# Side-chain replacements in a nanobody against a DUF2493 protein

The target was a DUF2493 domain-containing protein from Pseudonocardiaceae. Its binding site combined a helix rich in aromatic residues with the C-terminal strand and tail.

Target sequence: MTRSRILVTGSRDWMDQPFIEYILATWRRHYPDAVLVHGDCRGADRMAGEIWSHWGLPVEAHPADWGTHGHAAGPRRNQRMVTLGADICLAFLTPSSRGTRHCAQLAEAAGIPVYRYVPEESP

Starting nanobody: QWQLVESGGGLVQAGGSLRLSCTASGFISSVNGVGWYRQTAGNEREWVAFITSDGSTSYADSVKGRFTISRDNAKNTVYLQMNSLKPEDTAVYYCAALLMRSPDGQYYKYYWGQGTPVTVSS

Computed backbone of the complex, before any changes:
């Protein structure tokens, strides 16, 4: 399998779907056949997966196993996604984005280029 | 400072059409994209349509096939053509321009207009 991999991590309270669609469309030009990889959380993960799937492109979801690992499930899932590898990581951050920051940090430490998208405060 | 002015709202019967305009103080070719949003009282703003600087368009499912977003760079204006209007399309319509410092990441901001009210009577 030679498909590129785009890892998406993002906040559960992300509301701005057209922004995610704009960013994904931009990166699709560089990776037209990529599989989109995400942690299957509500918010940015689900929005990204739905957009990519609507375009007819493959999505790889990694839900956390809360039943087996409890509070450690999210971090374990993030490490597994990063260990599987990606060509880039796209991070959609809000102030409350602990899991998103963790996944982005793991990707960065693994040498995956990370692109962080942060809304500026309105004046 | 970016400023956006919406126009073209009003009262229309169900099944009718309206064209909204959004005129910018800066060049619309210099922003990453322009979108239309709508809001009813007591609710969050709902995304309606978006057009990127390279002309790609996207639409919310609730308006797909009935609304068309377009851009005229010479007039510095983005349009929303609304056909087959329904009472549930009644809202204040806002345009918003997306500006990013870099397409490969970091901070982004929307600049919002004041809104133009649309009422669709049954």
């Amino acid at each position: 399998m030679t498909r590129s991999r785009i890892l998406v991590t993002g906040s559960r309270d992300w509301m701005d779907q057209p922004f995610i669609e704009y960013i994904l469309a931009t990166w699709r030009r560089h990776y037209p056949d990529a599989v989109l990889v995400h942690g299957d959380c509500r918010g940015a993960d689900r929005m990204a997966g739905e957009i990519w799937s609507h375009w007819g492109l493959p999505v790889e979801a990694h839900p956390a196993d809360w039943g087996t690992h409890g509070h450690a499930a999210g971090p374990r899932r993030n490490q597994r996604m990063v260990t599987l590898g990606a060509d880039i990581c796209l991070a959609f951050l809000t102030p409350s984005s602990r899991g998103t920051r963790h996944c982005a940090q793991l990707a960065e430490a693994a040498g995956i280029p990370v692109y962080r998208y942060v809304p500026e405060e309105s004046p | 400072q970016w400023q956006l002015v919406e126009s073209g709202g009003g009262l229309v019967q169900a099944g009718g059409s309206l064209r909204l305009s959004c005129t910018a103080s800066g060049f619309i070719s210099s922003v990453n994209g322009v979108g239309w949003y709508r809001q009813t009282a007591g609710n969050e703003r709902e995304w309606v349509a978006f057009i990127t600087s390279d002309g790609s368009t996207s639409y919310a499912d609730s308006v797909k096939g009935r609304f068309t977003i377009s851009r005229d760079n010479a007039k510095n204006t983005v349009y929303l053509q609304m056909n087959s209007l329904k009472p549930e399309d009644t809202a204040v319509y806002y345009c918003a321009a997306l500006l990013m410092r870099s397409p490969d990441g970091q901070y982004y901001k929307y600049y919002w207009g004041q809104g133009t009210p649309v009422t669709v009577s049954s």

All structures and binding effects here were predicted by computation, and none was measured.

In the starting model, binder Y37, W47 and F50 gathered around target P18, while binder L98 and M100 covered target F19 and Y22. Further along CDR3, the backbone hydrogen-bonded to target V118 and E120. This design was the first lead, and each variant was built from and compared with the current lead.

## 1. D54→W + S56→R

In this variant, the predicted interaction with the target was greatly strengthened. CDR2 position 54 traded a salt bridge with target R29 for packing against Y22, A25 and T26 on the helix. Binder R56 reached target W55, where serine had made no steady contact, although it also approached the like-charged target R28. The added packing may have outweighed the electrostatic costs, and the pair became the current lead.

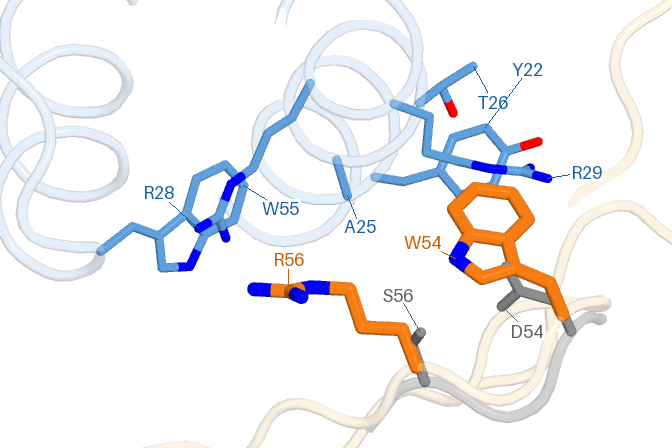
D54→W + S56→R near target Y22, A25, T26, R28, R29 and W55, with old side chains gray, new ones orange and target residues blue. These views use one predicted model apiece and draw its polar contacts as dashes; the text goes by what most predictions agree on, which may be fewer bonds.

## 2. T52→V + S58→K + G105→V

These replacements left the nanobody a much weaker predicted binder. In CDR2, V52 still met target Y22 and K58 leaned on target E21, while V105 in CDR3 only grazed the strand. Binder R56 gained a salt bridge to target E21, and binder F50 lost target Y22. These mixed changes did not explain so large a drop.

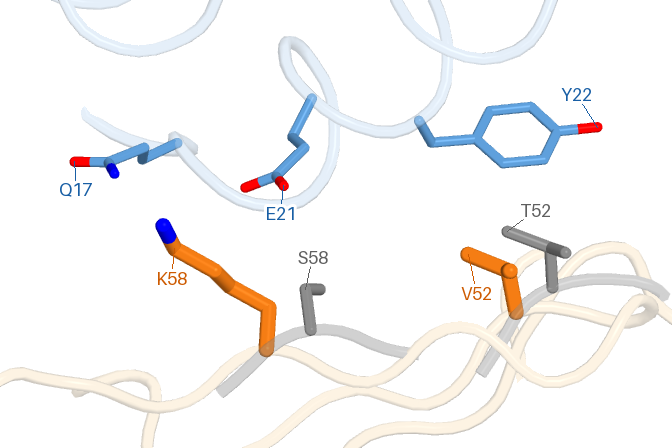
S58→K + T52→V beside target Q17, E21 and Y22.

## 3. W54→D + M100→R + Q106→P

With these changes, the modelled grip loosened sharply, and no reliable pose emerged. Binder W54 had covered part of the helix, and M100 had lain against target F19, Y22 and I23, an unpromising place for a charge. Proline also lacks the backbone NH that position 106 could use to pair with the target strand.

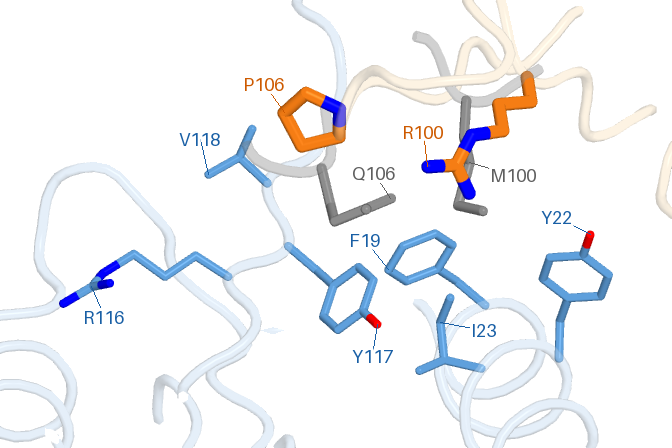
Q106→P + M100→R with target F19, Y22, I23 and R116 to V118.

## 4. N32→P + W54→D + K109→Y

This variant was expected to bind more tightly than the current lead. In CDR3, K109 had touched only target E120, whereas the broad tyrosine ring also reached S122 and P123 on the tail. Binder Y110 gained a backbone hydrogen bond to target S122.

In CDR1, P32 kept the packing on target Y22 but lost asparagine's hydrogen bond. Binder D54 exchanged tryptophan's packing for the salt bridge to target R29, and binder R56 left target W55. Better coverage of the tail was a plausible, unisolated cause of the gain. All three replacements were carried forward.

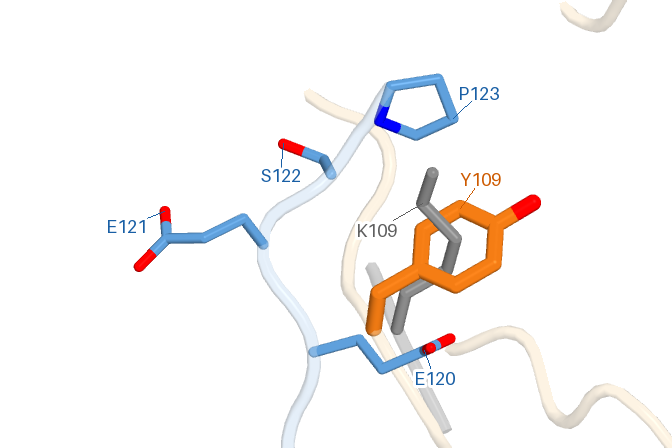
K109→Y alongside target E120 to P123.

## 5. G105→A + Y107→R + Y109→L

Here the computed interaction was greatly weakened. Binder R107 and L109 both still touched target E120, but the first lost V118 and the second lost S122 and P123. Binder A105 made no lasting contact. The two rings seemed to cover this extended stretch better than their substitutes.

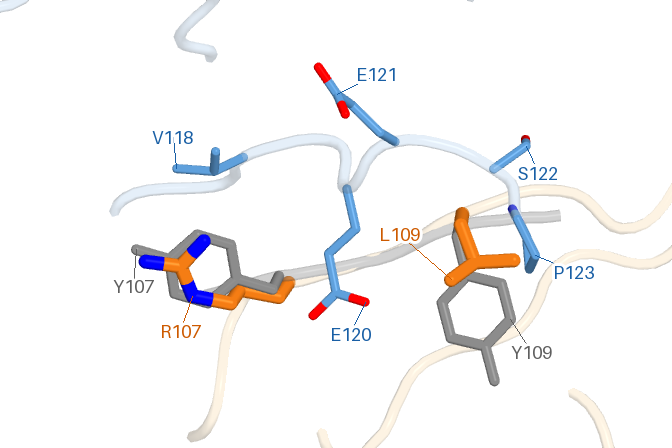
Y109→L + Y107→R near target V118 and E120 to P123.

## 6. R56→K + Q106→N + Y109→V

This set made for a far weaker binder in the prediction, with no dependable placement. Valine was probably too short to span target E120, S122 and P123 as Y109 had. The other two replacements were chemically mild but could have contributed.

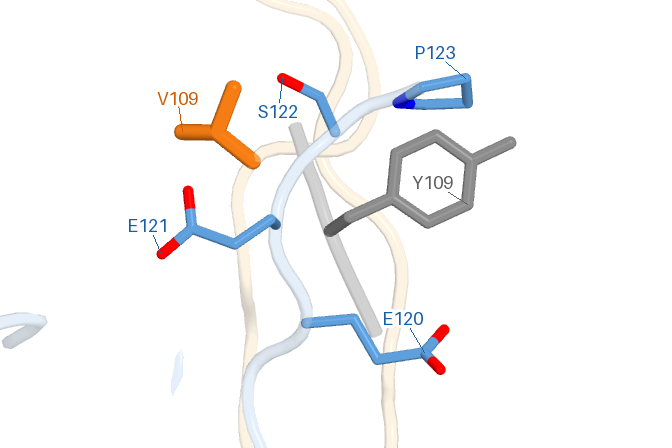
Y109→V overlaid on the earlier pose, with target E120 to P123.

## 7. P32→M + F50→L + T52→I

Altered this way, the binder had a much looser predicted grip and could not be placed with confidence. Binder P32 had rested on target Y22, T52 had brushed the same ring, and F50 had met target P18. Reshaping all three may have spoiled the fit against the helix.

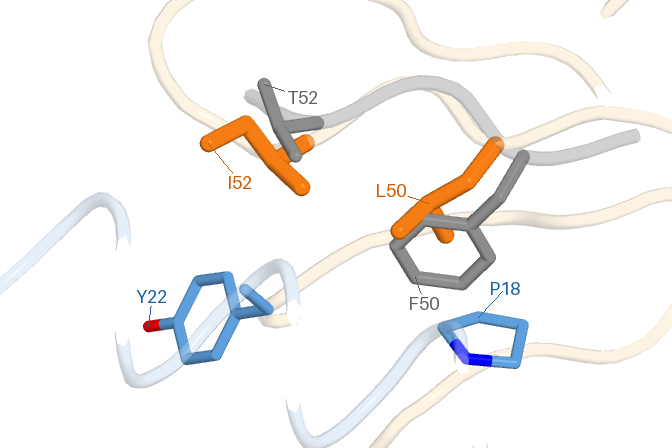
F50→L + T52→I next to target P18 and Y22.

## 8. D104→A + Y108→E + Y110→R

This variant was expected to bind far less tightly than the current lead, and its pose was uncertain. Binder Y108 had nestled among target W14, D16, F19, V118 and P119, and both tyrosines had hydrogen-bonded to D16. Glutamate would bring a negative charge into a largely nonpolar site beside that aspartate. Binder D104 had only skimmed target Y115.

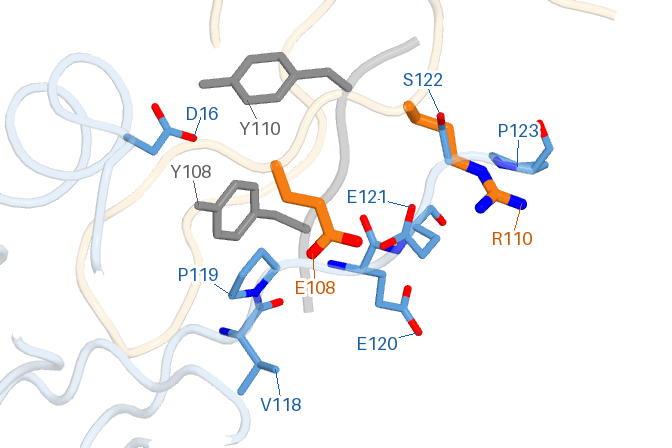
Y108→E + Y110→R overlaid on the earlier pose, with target D16 and V118 to P123.

## 9. L98→M + Y110→I

In this variant, the modelled interaction was severely weakened, leaving no clear pose. Isoleucine could not supply Y110's side-chain hydrogen bond to target D16. The more flexible methionine may also have fitted target F19 and Y22 less snugly than L98.

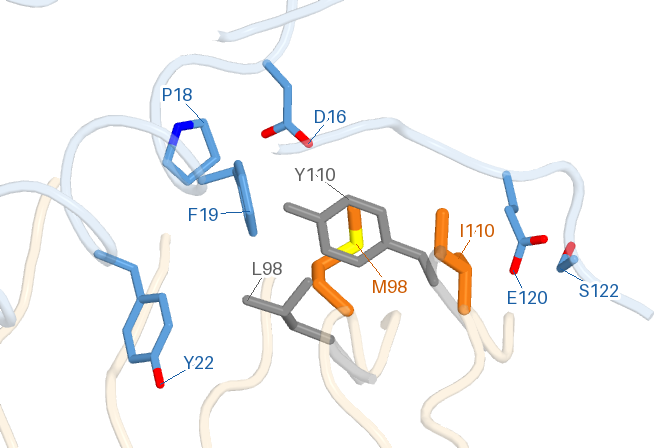
Y110→I + L98→M overlaid on the earlier pose, with target D16, F19, Y22 and S122.

## 10. D54→K + Y107→F + Y108→F

These replacements left a much poorer predicted binder without a trustworthy pose. Phenylalanine kept both rings but removed the hydroxyl that probably linked binder Y108 to target D16. Lysine reversed the charge facing target R29, so the hydroxyls could not be blamed alone.

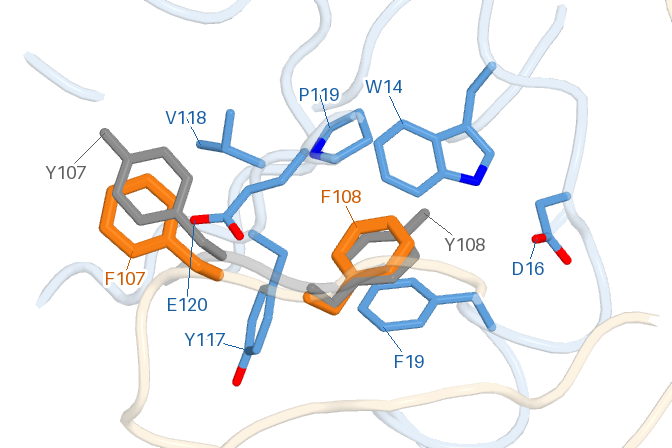
Y108→F + Y107→F among target W14, D16, F19, V118 and E120.

## 11. R101→F + Y108→K

With this pair, the computed grip slackened greatly and the binding geometry was unresolved. Binder R101 had made only glancing contact with target E120. Suspicion therefore fell more on position 108, where lysine offered no flat surface for target W14 and F19.

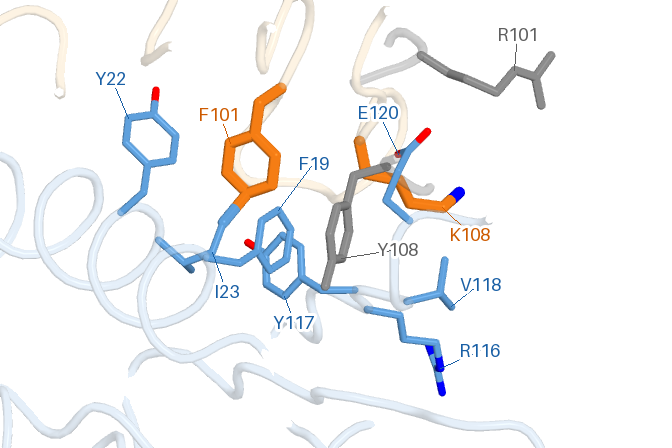
Y108→K + R101→F with target F19, Y22, V118 and E120.

## 12. Y107→A + Y108→R

This variant was predicted to bind much less tightly than the current lead, with no convincing pose. Alanine removed the ring that had lain on target V118 and E120. Arginine at 108 could in principle pair with target D16, but presumably could not replace tyrosine's packing.

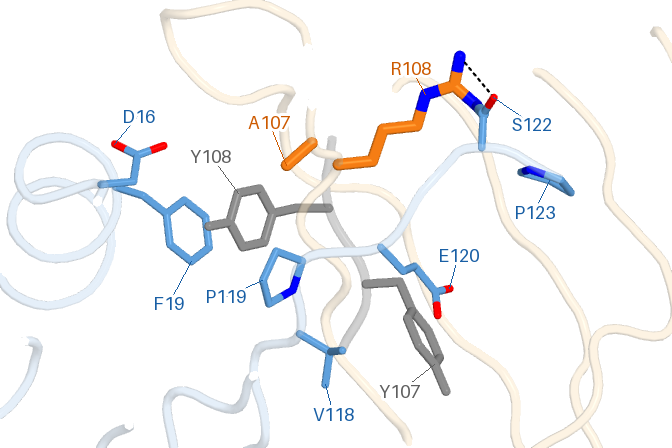
Y108→R + Y107→A near target D16, F19 and V118 to E120.

## 13. D54→M + L98→Q + Y108→H

The predicted interaction was greatly weakened here, and new contacts could not be assigned. Methionine could not form the salt bridge to target R29, and glutamine put a polar amide where leucine had met target F19 and Y22. Histidine offered a smaller, more polar ring at 108. Any of these might have mattered.

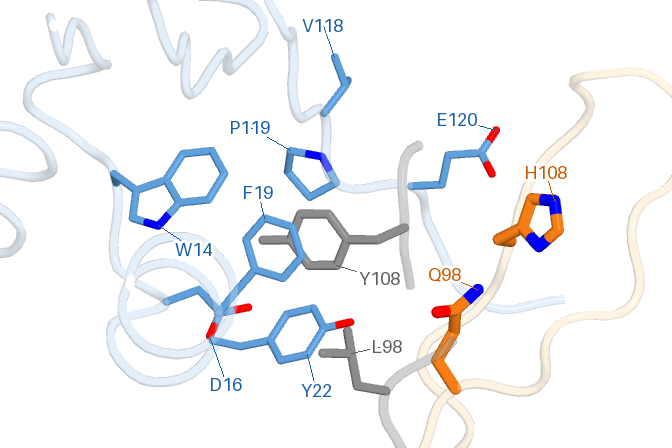
Y108→H + L98→Q overlaid on the earlier pose, with target W14, D16, F19 and Y22.

## 14. F50→L

This replacement alone left the nanobody a far weaker predicted binder with no settled pose. F50 in CDR2 had packed against target P18. Aromatic faces pair well with proline rings, and leucine's hydrophobicity apparently was no substitute. This change may also have contributed to the drop in variant 7.

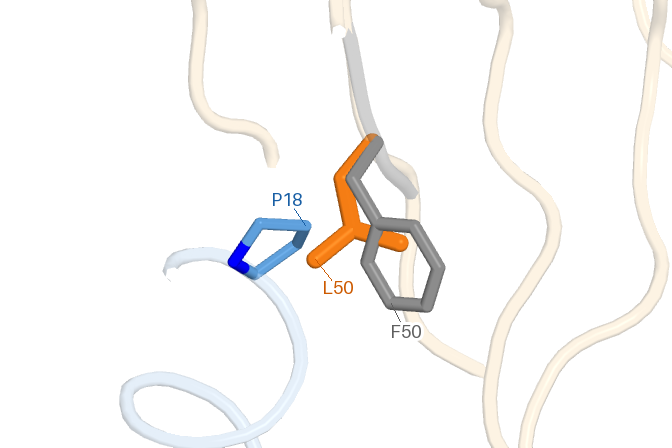
F50→L overlaid on the earlier pose, with target P18.

## 15. D104→F

With this replacement, the modelled grip tightened. Aspartate in CDR3 had hardly reached target Y115, whereas phenylalanine lay against T26, W27, H30 and Y115, bridging helix and strand. Binder P103 also gained contact with target Y22. This largely aromatic patch probably suited a ring better than a small charged group, and the variant became the current lead.

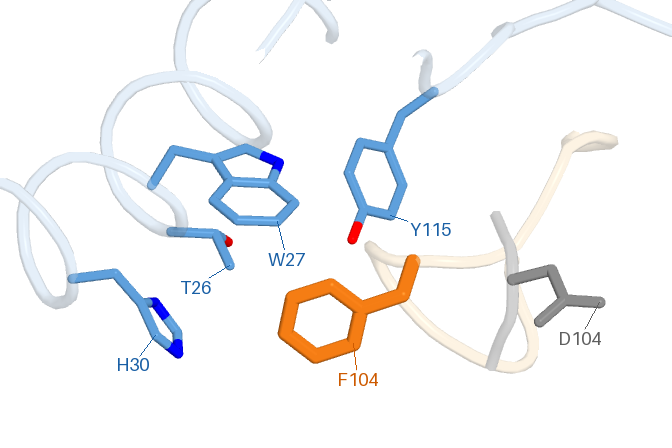
D104→F beside target T26, W27, H30 and Y115.

## 16. Q106→W + Y108→Q

This variant was expected to bind far more loosely than the current lead, and its placement was unreliable. Glutamine removed the ring that had met target W14 and F19. Tryptophan added bulk where binder Q106 had lain along target R116 and V118, possibly disturbing the backbone pairing.

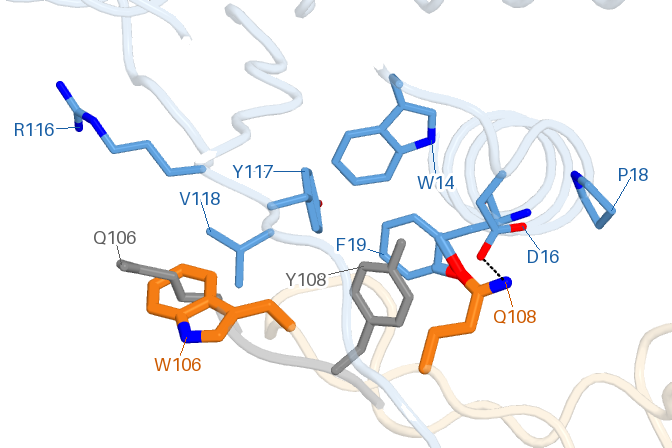
Y108→Q + Q106→W with target W14, D16, F19 and R116 to V118.

## 17. M100→I + P103→I + Q106→P

In this variant, the computed interaction was much weakened and the pose shifted. Binder I100 and I103 made no steady contacts, giving up target F19, Y22, T26 and Y117 between them. Binder P106 lost the backbone hydrogen bond to target V118, and binder F104 slipped off target T26 and H30. CDR3 appeared to have lost support on both helix and strand.

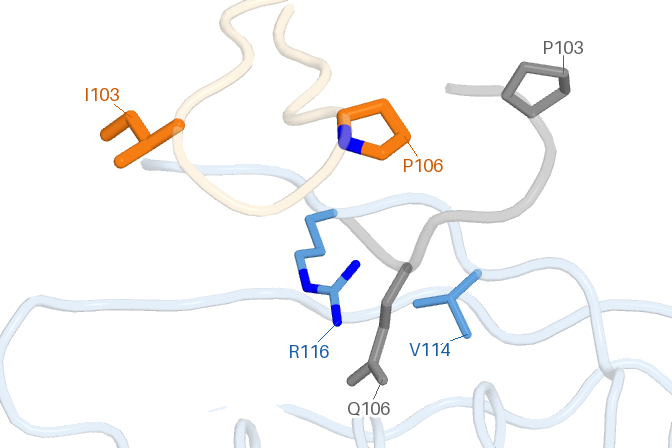
P103→I + Q106→P near target V114 and R116, with the old binder overlaid on the new pose.

## What the target wants from a binder

The best design was variant 15, which carried N32→P + S56→R + D104→F + K109→Y and was predicted to bind far better than the start.

Final nanobody: QWQLVESGGGLVQAGGSLRLSCTASGFISSVPGVGWYRQTAGNEREWVAFITSDGRTSYADSVKGRFTISRDNAKNTVYLQMNSLKPEDTAVYYCAALLMRSPFGQYYYYYWGQGTPVTVSS

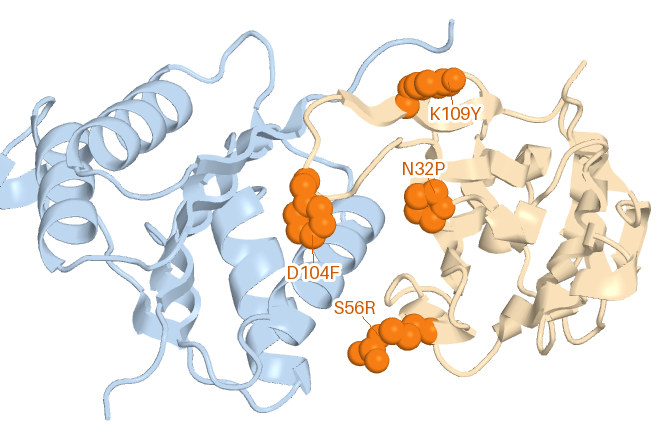
The final complex, with the target pale blue, the binder pale orange and side chains that differ from the start as orange spheres.

The predictions favored aromatic rings at binder positions 50 and 104, the only ones tested singly: one against target P18, the other against target T26, W27, H30 and Y115. They also favored nonpolar L98 and M100 over target F19, and a CDR3 backbone paired with the target at 106 and 108.

Tyrosines at binder positions 107 to 110 covered the target's strand end, tail and D16. Every variant that replaced Y108 was predicted to bind far worse, although each carried other changes too. On that combined evidence, the predictions argued against shrinking these rings, placing charges on the nonpolar patches, or putting proline at 106.